# Antibody Fv variants against an HTH hxlR-type protein

The target was an HTH hxlR-type domain-containing protein from Bacteroidota: MKNSVCSLHATMELIGGKWKPLLLFHLLEGPQRSGVLQRMVPEISNKMFTQTMRELEHDQLLTRTVHAAVPPQVDYDLTTLGKSLAPILRDLDQWGKQFIS

The starting Fv, numbered sequentially along each chain, was: VH: QVQLVQSGAEVKKPGASVKVSCKASGYSSSARRSNWMRQAPGQGLEWMGWIHIILGGPTYADKFQGRVTFTLDTSISTAYMELSRLRSDDTAVYYCARERYLSGGYEAISIWGQGTLVTVSS VL: DVVMTQSPLSLPVTLGQPASISCRSSQSLLIIDGFTDLHWYLQKPGQSPQLLIYEVSNRFSGVPDRFSGSGSGTDFTLKISRVEAEDVGVYYCMQSKQTPYTFGQGTKLEIK

Modelled complex:
Amino acid sequence: MKNSVCSLHATMELIGGKWKPLLLFHLLEGPQRSGVLQRMVPEISNKMFTQTMRELEHDQLLTRTVHAAVPPQVDYDLTTLGKSLAPILRDLDQWGKQFIS
Amino acid sequence: QVQLVQSGAEVKKPGASVKVSCKASGYSSSARRSNWMRQAPGQGLEWMGWIHIILGGPTYADKFQGRVTFTLDTSISTAYMELSRLRSDDTAVYYCARERYLSGGYEAISIWGQGTLVTVSS
Amino acid sequence: DVVMTQSPLSLPVTLGQPASISCRSSQSLLIIDGFTDLHWYLQKPGQSPQLLIYEVSNRFSGVPDRFSGSGSGTDFTLKISRVEAEDVGVYYCMQSKQTPYTFGQGTKLEIK
Repeated sequence: MKNSVCSLHATMELIGGKWKPLLLFHLLEGPQRSGVLQRMVPEISNKMFTQTMRELEHDQLLTRTVHAAVPPQVDYDLTTLGKSLAPILRDLDQWGKQFIS
Repeated sequence: QVQLVQSGAEVKKPGASVKVSCKASGYSSSARRSNWMRQAPGQGLEWMGWIHIILGGPTYADKFQGRVTFTLDTSISTAYMELSRLRSDDTAVYYCARERYLSGGYEAISIWGQGTLVTVSS
Repeated sequence: DVVMTQSPLSLPVTLGQPASISCRSSQSLLIIDGFTDLHWYLQKPGQSPQLLIYEVSNRFSGVPDRFSGSGSGTDFTLKISRVEAEDVGVYYCMQSKQTPYTFGQGTKLEIK
């Protein structure tokens, strides 16, 4: 990708905001059932969760698998692109530790 | 506030190729995909495909697979559509349009270029 | 491919009267996460299409409240409560649930 503006801008377009880095971080542990993932970020509303996951899927950072069941079961997993964020997200977590404990 | 400005009208012979440009002016943090549509004279709208503005990786409608190529030049905020092996039934107005995240987390194609007439005649 | 079928294809209307356009999809547009990717566009004479309604019923910025959308599953309706001269053009429904994105045939609204 050729960008004549700050490349951090492209990063923020893809993973910026209150919820995206948090949800991506918890998916570093592997695939997650939708309800389980949502509970890992307990202040997110159902609407914001659904919206955020749809955006991450459409930006190709994760895949959404719907299992044929009643009710349907939904799993999320990072793509190869999404997994490439691991060192970045872990460094952000590490940097943030100085402010909470 | 974002405007899409397309390249000018073109006249081509059958078998030739055409490349239409679509330059974005202004900034939109919510824009994700550049879509391409066409409209033959007096006809409806037909989706040709899209390309992700940041990631690349185009998706083409099956009808155009193998004849169309979408590319980006992010250094000049410009998307391109190239259609090869032109036939007379490719005569149409070609539109670029941006698919964006809208309020409430919805996505829709909401900003259209002015259109580029491509005429294919012998 | 999802086929989008509009009716009527020609809609002459008296100024100030209501208008209604139907759109039917060949398969449900409801996505399991609750979204329904059905949108309405207006193409005024000589212009590019413009977004009117997104996600069934949400009016796009600047669209007058005389325009409303409704429906679910496979059946959708665009209504204009009082047609004005500026409403002339061709109306399209479009689905973005899956690729290829597909449009209805268009409904030409004219003042009679």

All structures and effects on binding described here were computed, and none was measured in an experiment.

## Design 1: VH tyrosine 101 to phenylalanine

This edit removed the hydroxyl of VH Tyr101 in CDR-H3, whose contacts were unknown because the starting Fv could not be placed reliably on the target. The predicted effect was neutral, and the start remained the current lead. Phe101 rested against target Glu55, His58 and Asp59, suggesting that a ring alone could serve here.

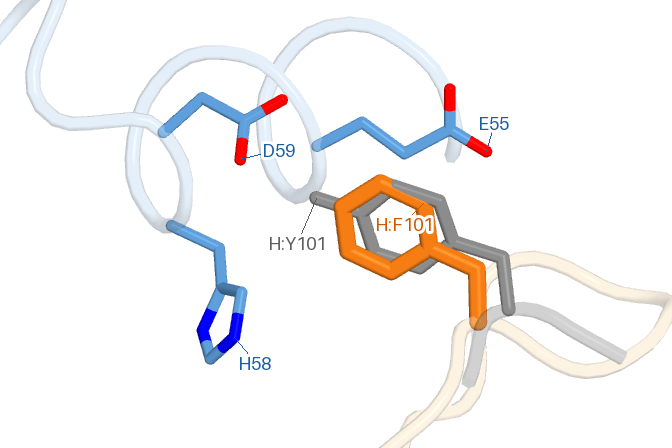
VH tyrosine 101 (gray) to phenylalanine (orange), with target Glu55, His58 and Asp59 (blue). Each close-up shows one of several predicted models, with close polar atoms joined by dashes; a bond that most other predictions lack is treated as absent in the text.

## Design 2: VL aspartate 33 to glutamine

A longer, neutral amide replaced VL Asp33 in CDR-L1, whose partners were also unknown. The edit had a negative predicted effect and was dropped. The charge may have mattered, but the variant had no dependable pose to show how.

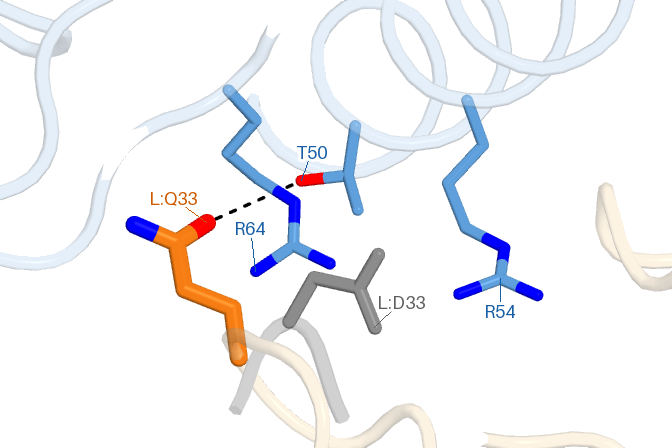
VL aspartate 33 to glutamine, with target Thr50, Arg54 and Arg64.

## Design 3: VH serine 30 to methionine, isoleucine 54 to phenylalanine and tyrosine 101 to histidine

One residue changed in each VH CDR, none with established contacts. Together the edits had a negative predicted effect. The placement stayed uncertain, and no single edit could be blamed.

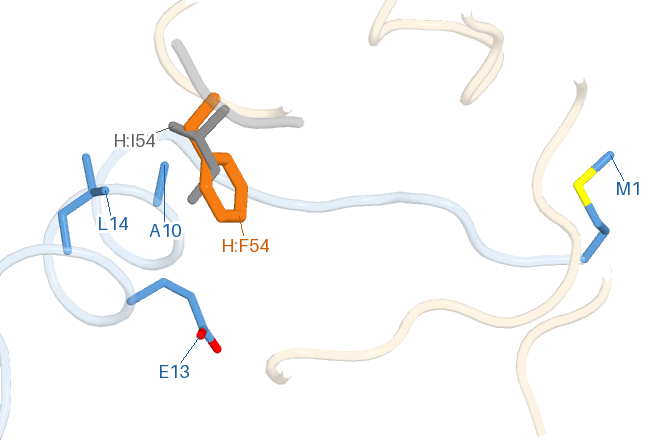
VH isoleucine 54 to phenylalanine, with target Met1, Ala10, Glu13 and Leu14.

## Design 4: VH arginine 32 to isoleucine and arginine 33 to phenylalanine, VL isoleucine 31 to tryptophan

Two CDR-H1 arginines became hydrophobic and a CDR-L1 isoleucine grew bulkier, all at positions with unknown partners. The predicted effect was negative. Losing two positive charges may have been costly, though no trustworthy pose supported that reading.

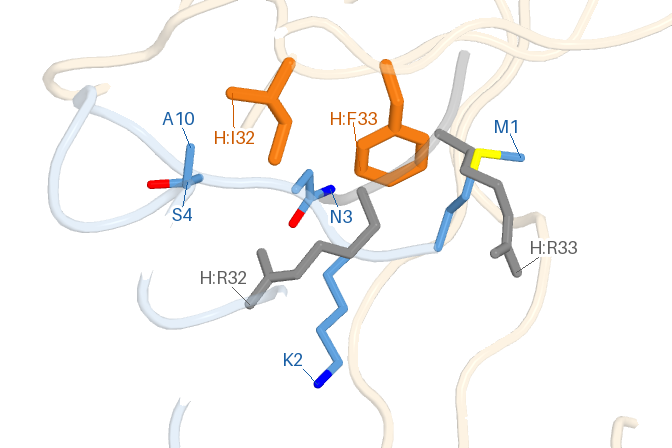
VH arginine 32 to isoleucine and arginine 33 to phenylalanine, with target Met1, Lys2, Asn3, Ser4 and Ala10 and the old binder overlaid on the new pose.

## Design 5: VH isoleucine 54 to aspartate, VL phenylalanine 35 to proline

Two hydrophobic residues with undetermined contacts were replaced, one in CDR-H2 and one in CDR-L1. For this pair the predicted effect was negative. Aspartate is costly to bury and proline restricts a loop's backbone, but the model was too uncertain to implicate either.

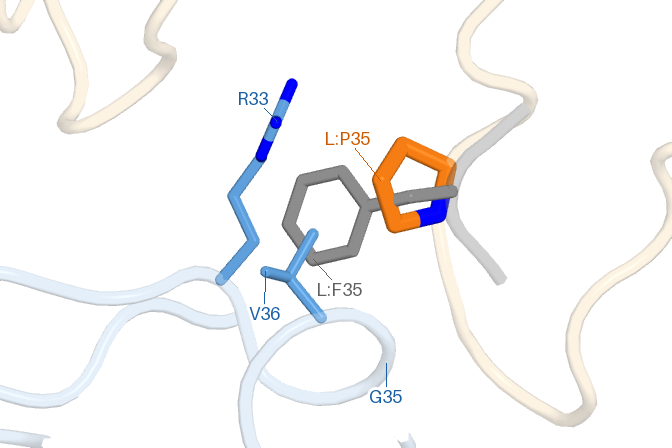
VL phenylalanine 35 to proline, with target Arg33, Gly35 and Val36 and the old binder overlaid on the new pose.

## Design 6: VH tyrosine 101 to alanine, VL phenylalanine 35 to tryptophan and aspartate 37 to tyrosine

These edits removed a ring from CDR-H3 and added aromatic bulk to CDR-L1, where the original contacts were unresolved. Their predicted effect was negative, leaving the start as the current lead. No reliable contacts emerged to explain the result.

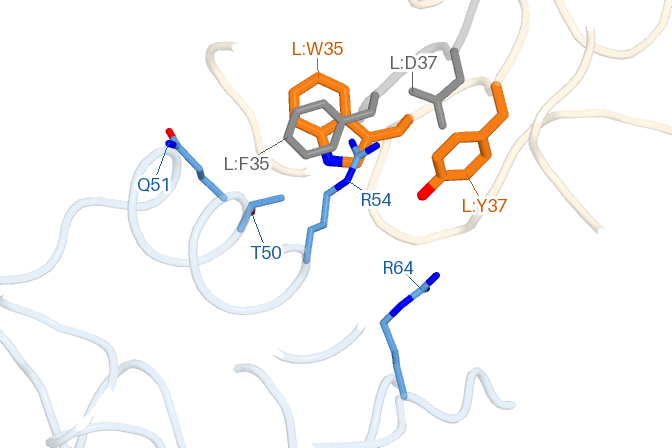
VL phenylalanine 35 to tryptophan and aspartate 37 to tyrosine, with target Thr50, Gln51, Arg54 and Arg64.

## Design 7: VL isoleucine 32 to valine

VL Ile32 in CDR-L1, which had no assigned partners, was shortened by one carbon. The predicted effect was positive, and this design became the current lead. The Fv now took a well-defined pose, with Val32 against target Val66 and Val74. The smaller side chain probably fitted this hydrophobic patch on the target's strands more easily.

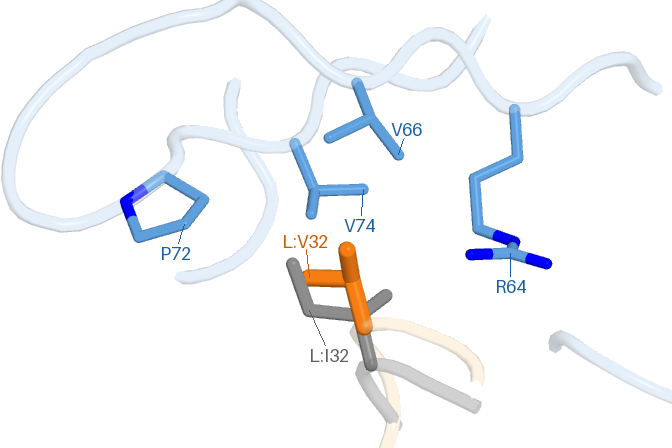
VL isoleucine 32 to valine, with target Arg64, Val66, Pro72 and Val74.

## Design 8: VH histidine 52 to asparagine, VL valine 32 to tryptophan

In the current lead, VH His52 in CDR-H2 hydrogen-bonded to target Asp59, and VL Val32 touched target Val66 and Val74. Replacing both had a strongly negative predicted effect, and the pose became uncertain. Tryptophan may have crowded a site where valine had outperformed isoleucine, although losing the histidine could also have contributed.

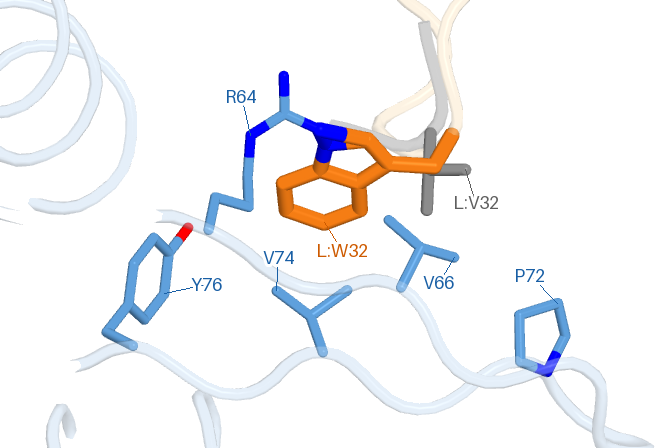
VL valine 32 to tryptophan, with target Arg64, Val66, Pro72, Val74 and Tyr76.

## Design 9: VH arginine 33 to histidine and tyrosine 101 to phenylalanine, VL phenylalanine 35 to tyrosine

Before these edits, VH Arg33 hydrogen-bonded to the backbone of target His58. VH Tyr101 lay against target Glu55 and hydrogen-bonded to its backbone and to Asp59, while VL Phe35 touched target Thr50 and Arg54. The combined predicted effect was negative, and no dependable pose remained. Phe101 had been neutral in design 1, which cast suspicion on the other two edits, though that comparison used a different background.

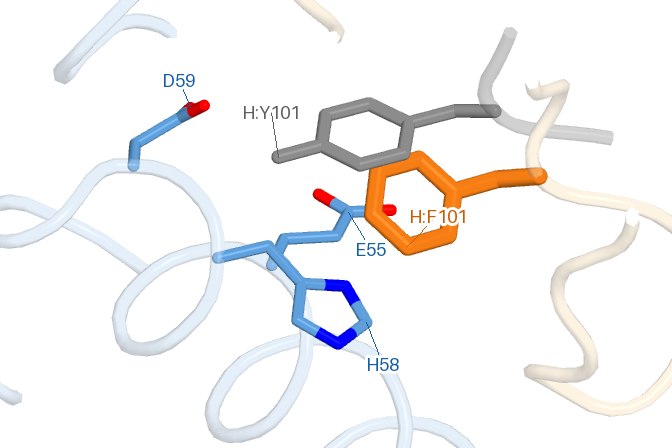
VH tyrosine 101 to phenylalanine, with target Glu55, His58 and Asp59.

## Design 10: VL aspartate 37 to tryptophan

VL Asp37 in CDR-L1 formed a salt bridge with target Arg54. Substituting tryptophan had a strongly negative predicted effect. The Fv could no longer be placed with confidence, plausibly because a bulky ring had replaced the arginine's charge partner.

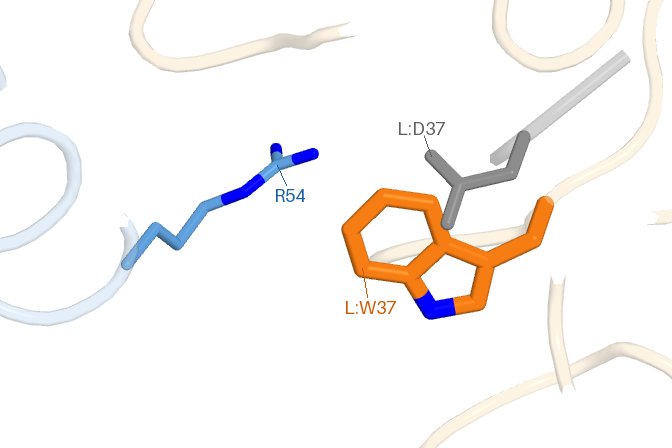
VL aspartate 37 to tryptophan, with target Arg54.

## Design 11: VH isoleucine 54 to valine, VL aspartate 33 to methionine

VH Ile54 sat against target Glu13 and Leu14, and VL Asp33 against target Thr50. The predicted effect of changing both was strongly negative, so design 7 remained the current lead. The new contacts could not be resolved. As in design 2, removing the VL Asp33 charge may have hurt, but so may the shorter reach of valine.

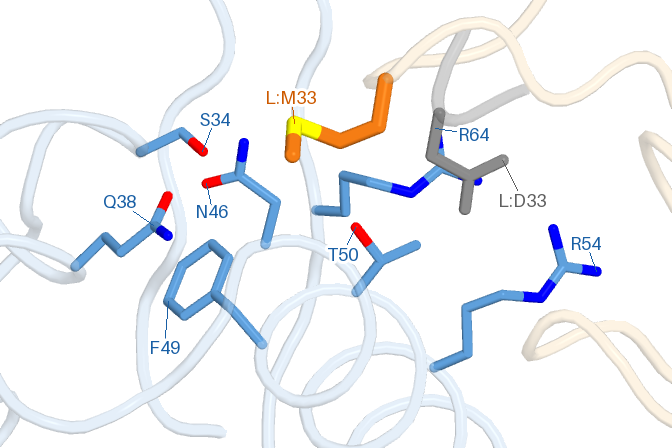
VL aspartate 33 to methionine, with target residues including Thr50, Arg54 and Arg64.

## Design 12: VH leucine 55 to isoleucine, VL isoleucine 31 to aspartate

VH Leu55 in CDR-H2 contacted target Gln60 and Leu81, while VL Ile31 only grazed target Arg54 and Arg64. Editing them had a strongly positive predicted effect, and both edits entered the current lead.

VL Asp31 formed salt bridges with both arginines, and VL Asp33 gained one with target Arg54. VH Ile55 kept leucine's partners and added target Leu14 and Asp59. Better charge pairing and broader packing probably both helped, but their shares were not separated.

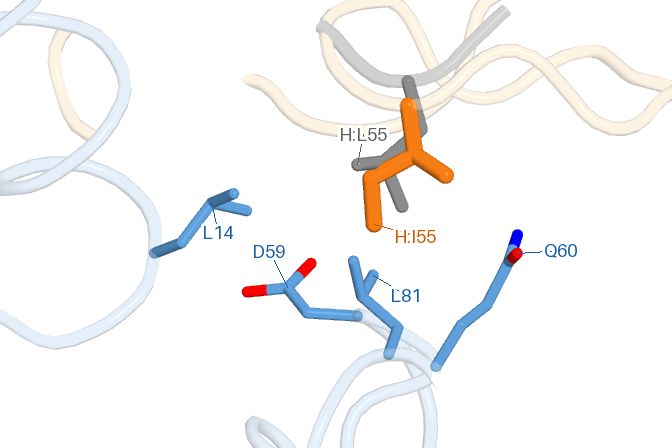
VH leucine 55 to isoleucine, with target Leu14, Asp59, Gln60 and Leu81.

## Design 13: VH serine 30 to lysine, tyrosine 101 to phenylalanine and glutamate 107 to isoleucine

VH Ser30 scarcely reached target Glu13. In CDR-H3, Tyr101 hydrogen-bonded to target Asp59 and the Glu55 backbone, and Glu107 to target His58. With all three replaced, the predicted effect was positive, making this design the current lead.

VH Lys30 hydrogen-bonded to target Glu13 through its own backbone. VH Phe101 lay against target Glu55, His58 and Asp59, and VH Ile107 against target Arg54 and His58. Nearby, VH Glu99 gained a hydrogen bond to target His58. Target Arg54 lost its salt bridge to VL Asp31 but gained one to VL Glu55, plus a hydrogen bond to the VH Gly105 backbone. Nonpolar packing along this target helix, with polar contacts supplied by neighbors, may explain the gain.

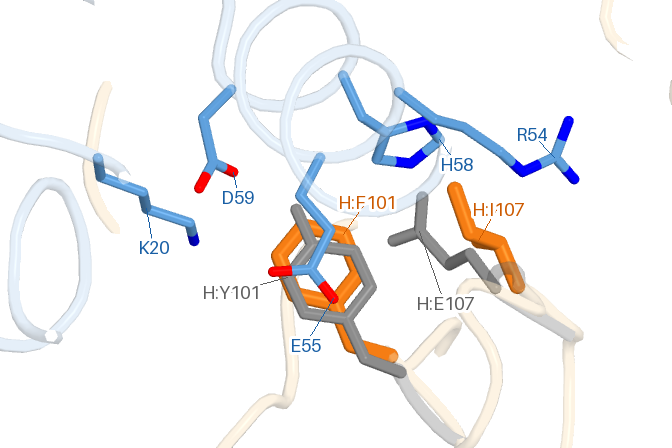
VH tyrosine 101 to phenylalanine and glutamate 107 to isoleucine, with target Lys20, Arg54, Glu55, His58 and Asp59.

## Design 14: VH lysine 30 to threonine, VL aspartate 37 to tyrosine

The edits replaced VH Lys30, whose backbone bonded to target Glu13, and VL Asp37, a salt-bridge partner of target Arg54. A negative predicted effect ruled out the pair.

Thr30 made no lasting contact, while Tyr37 touched and hydrogen-bonded to target Arg54 without pairing its charge. VH His52 gained packing against target Asp59, but VH Arg32 lost its salt bridge to target Glu13, and VH Gly104 its backbone bond to target Gln51. The lost polar interactions probably outweighed the added packing.

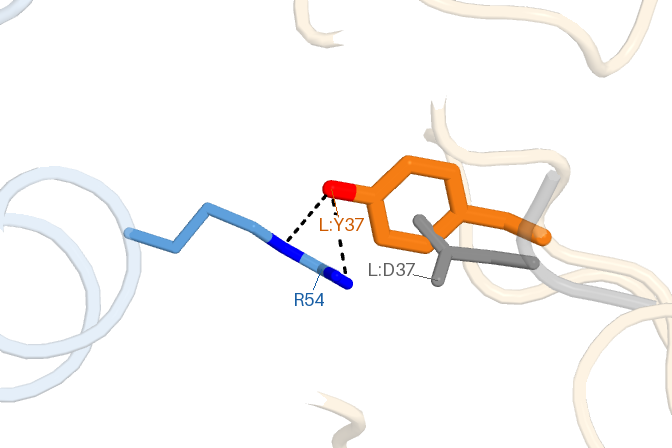
VL aspartate 37 to tyrosine, with target Arg54.

## Design 15: VH arginine 33 to histidine and isoleucine 107 to tryptophan

VH Arg33 lay against target His58 and hydrogen-bonded to its side chain and backbone, while VH Ile107 touched target Arg54 and His58. The predicted effect of the two edits was about neutral, and the current lead stood. His33 kept the packing and side-chain bond, and Trp107 kept isoleucine's partners. Both seemed to be workable substitutes, though opposing effects could have cancelled.

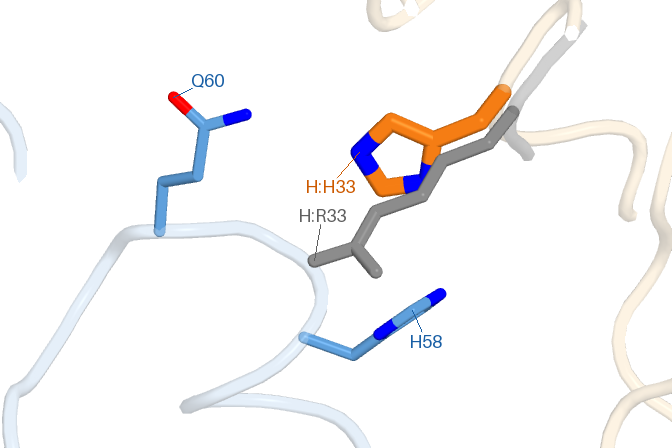
VH arginine 33 to histidine, with target His58 and Gln60.

## Design 16: VH arginine 33 to isoleucine

Here VH Arg33, with its packing and hydrogen bonds to target His58, was changed alone. The predicted effect was strongly negative. Ile33 still touched His58 but made no hydrogen bond, and neighboring VH Lys30 and Arg32 lost their polar links to target Glu13. Read alongside design 15, this suggested that a hydrogen-bonding side chain here helped to position CDR-H1.

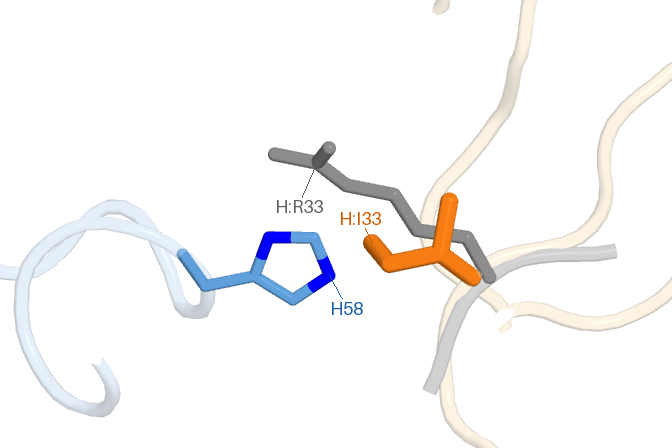
VH arginine 33 to isoleucine, with target His58.

## Design 17: VH glutamate 99 to asparagine and isoleucine 107 to glutamine

Amides replaced two CDR-H3 residues: Glu99, which touched and hydrogen-bonded to target His58, and Ile107, which contacted target Arg54 and His58. Their predicted effect was negative, and neither was kept.

Asn99 retained only the packing, while Gln107 touched and hydrogen-bonded to target His58 but left Arg54. VH Phe101 lost contact with target Asp59, and target Glu13 lost its bond to VH Lys30 and salt bridge to VH Arg32. The new hydrogen bond apparently could not offset this wider loosening.

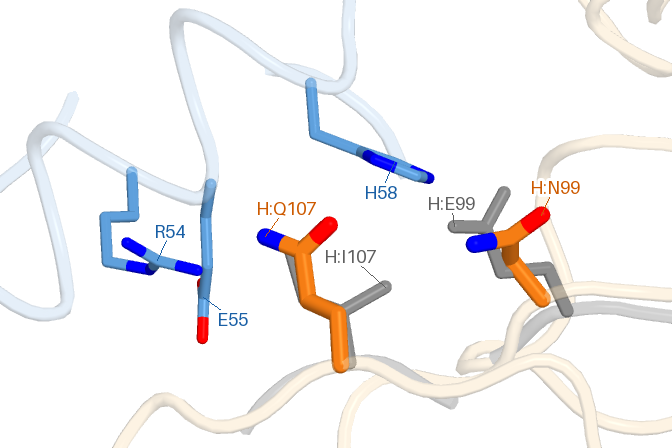
VH isoleucine 107 to glutamine and glutamate 99 to asparagine, with target Arg54, Glu55 and His58.

## The final design and what the predictions favor

Design 13 ranked best overall, with a confidently modelled interface and a strongly positive predicted effect relative to the start. It carried VH Lys30, Ile55, Phe101 and Ile107, and VL Asp31 and Val32.

Its sequence was: VH: QVQLVQSGAEVKKPGASVKVSCKASGYSSKARRSNWMRQAPGQGLEWMGWIHIIIGGPTYADKFQGRVTFTLDTSISTAYMELSRLRSDDTAVYYCARERFLSGGYIAISIWGQGTLVTVSS VL: DVVMTQSPLSLPVTLGQPASISCRSSQSLLDVDGFTDLHWYLQKPGQSPQLLIYEVSNRFSGVPDRFSGSGSGTDFTLKISRVEAEDVGVYYCMQSKQTPYTFGQGTKLEIK

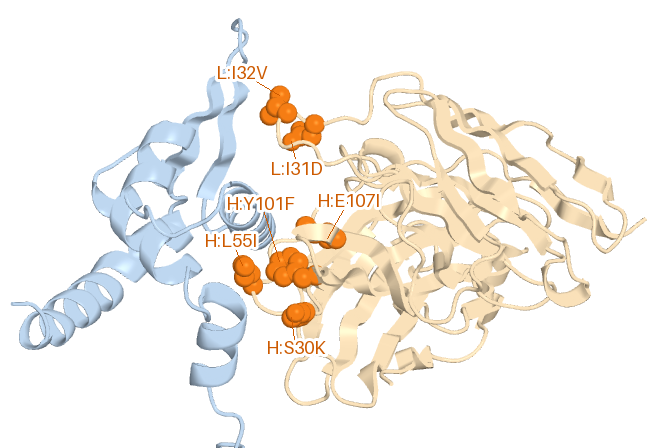
The final complex, with the target pale blue, the binder pale orange and side chains that differ from the start as orange spheres.

On VL, the predictions favored acidic side chains facing the target's arginines: Asp31 for target Arg64, and Asp33, Asp37 and Glu55 for target Arg54. Beside them, VL Phe35 covered target Thr50 and Arg54, and a small hydrophobic VL Val32 suited target Val66 and Pro72.

On VH, they favored surrounding target His58 with nonpolar packing from Phe101 and Ile107 and hydrogen bonds from Arg33 and Glu99. VH Arg32 supplied a positive charge for target Glu13 and Asp59, supported by hydrogen bonds from VH His52 and the Lys30 backbone. The branched VH Ile54 and Ile55 covered the patch around target Leu14.

The clearest things to avoid, each tested alone, were tryptophan in place of VL Asp37, isoleucine in place of VH Arg33 and, less severely, glutamine in place of VL Asp33. Designs with tryptophan at VL position 32, or with replacements for VH Ile54 or VL Phe35, were also predicted to bind less well, although those edits always came with others.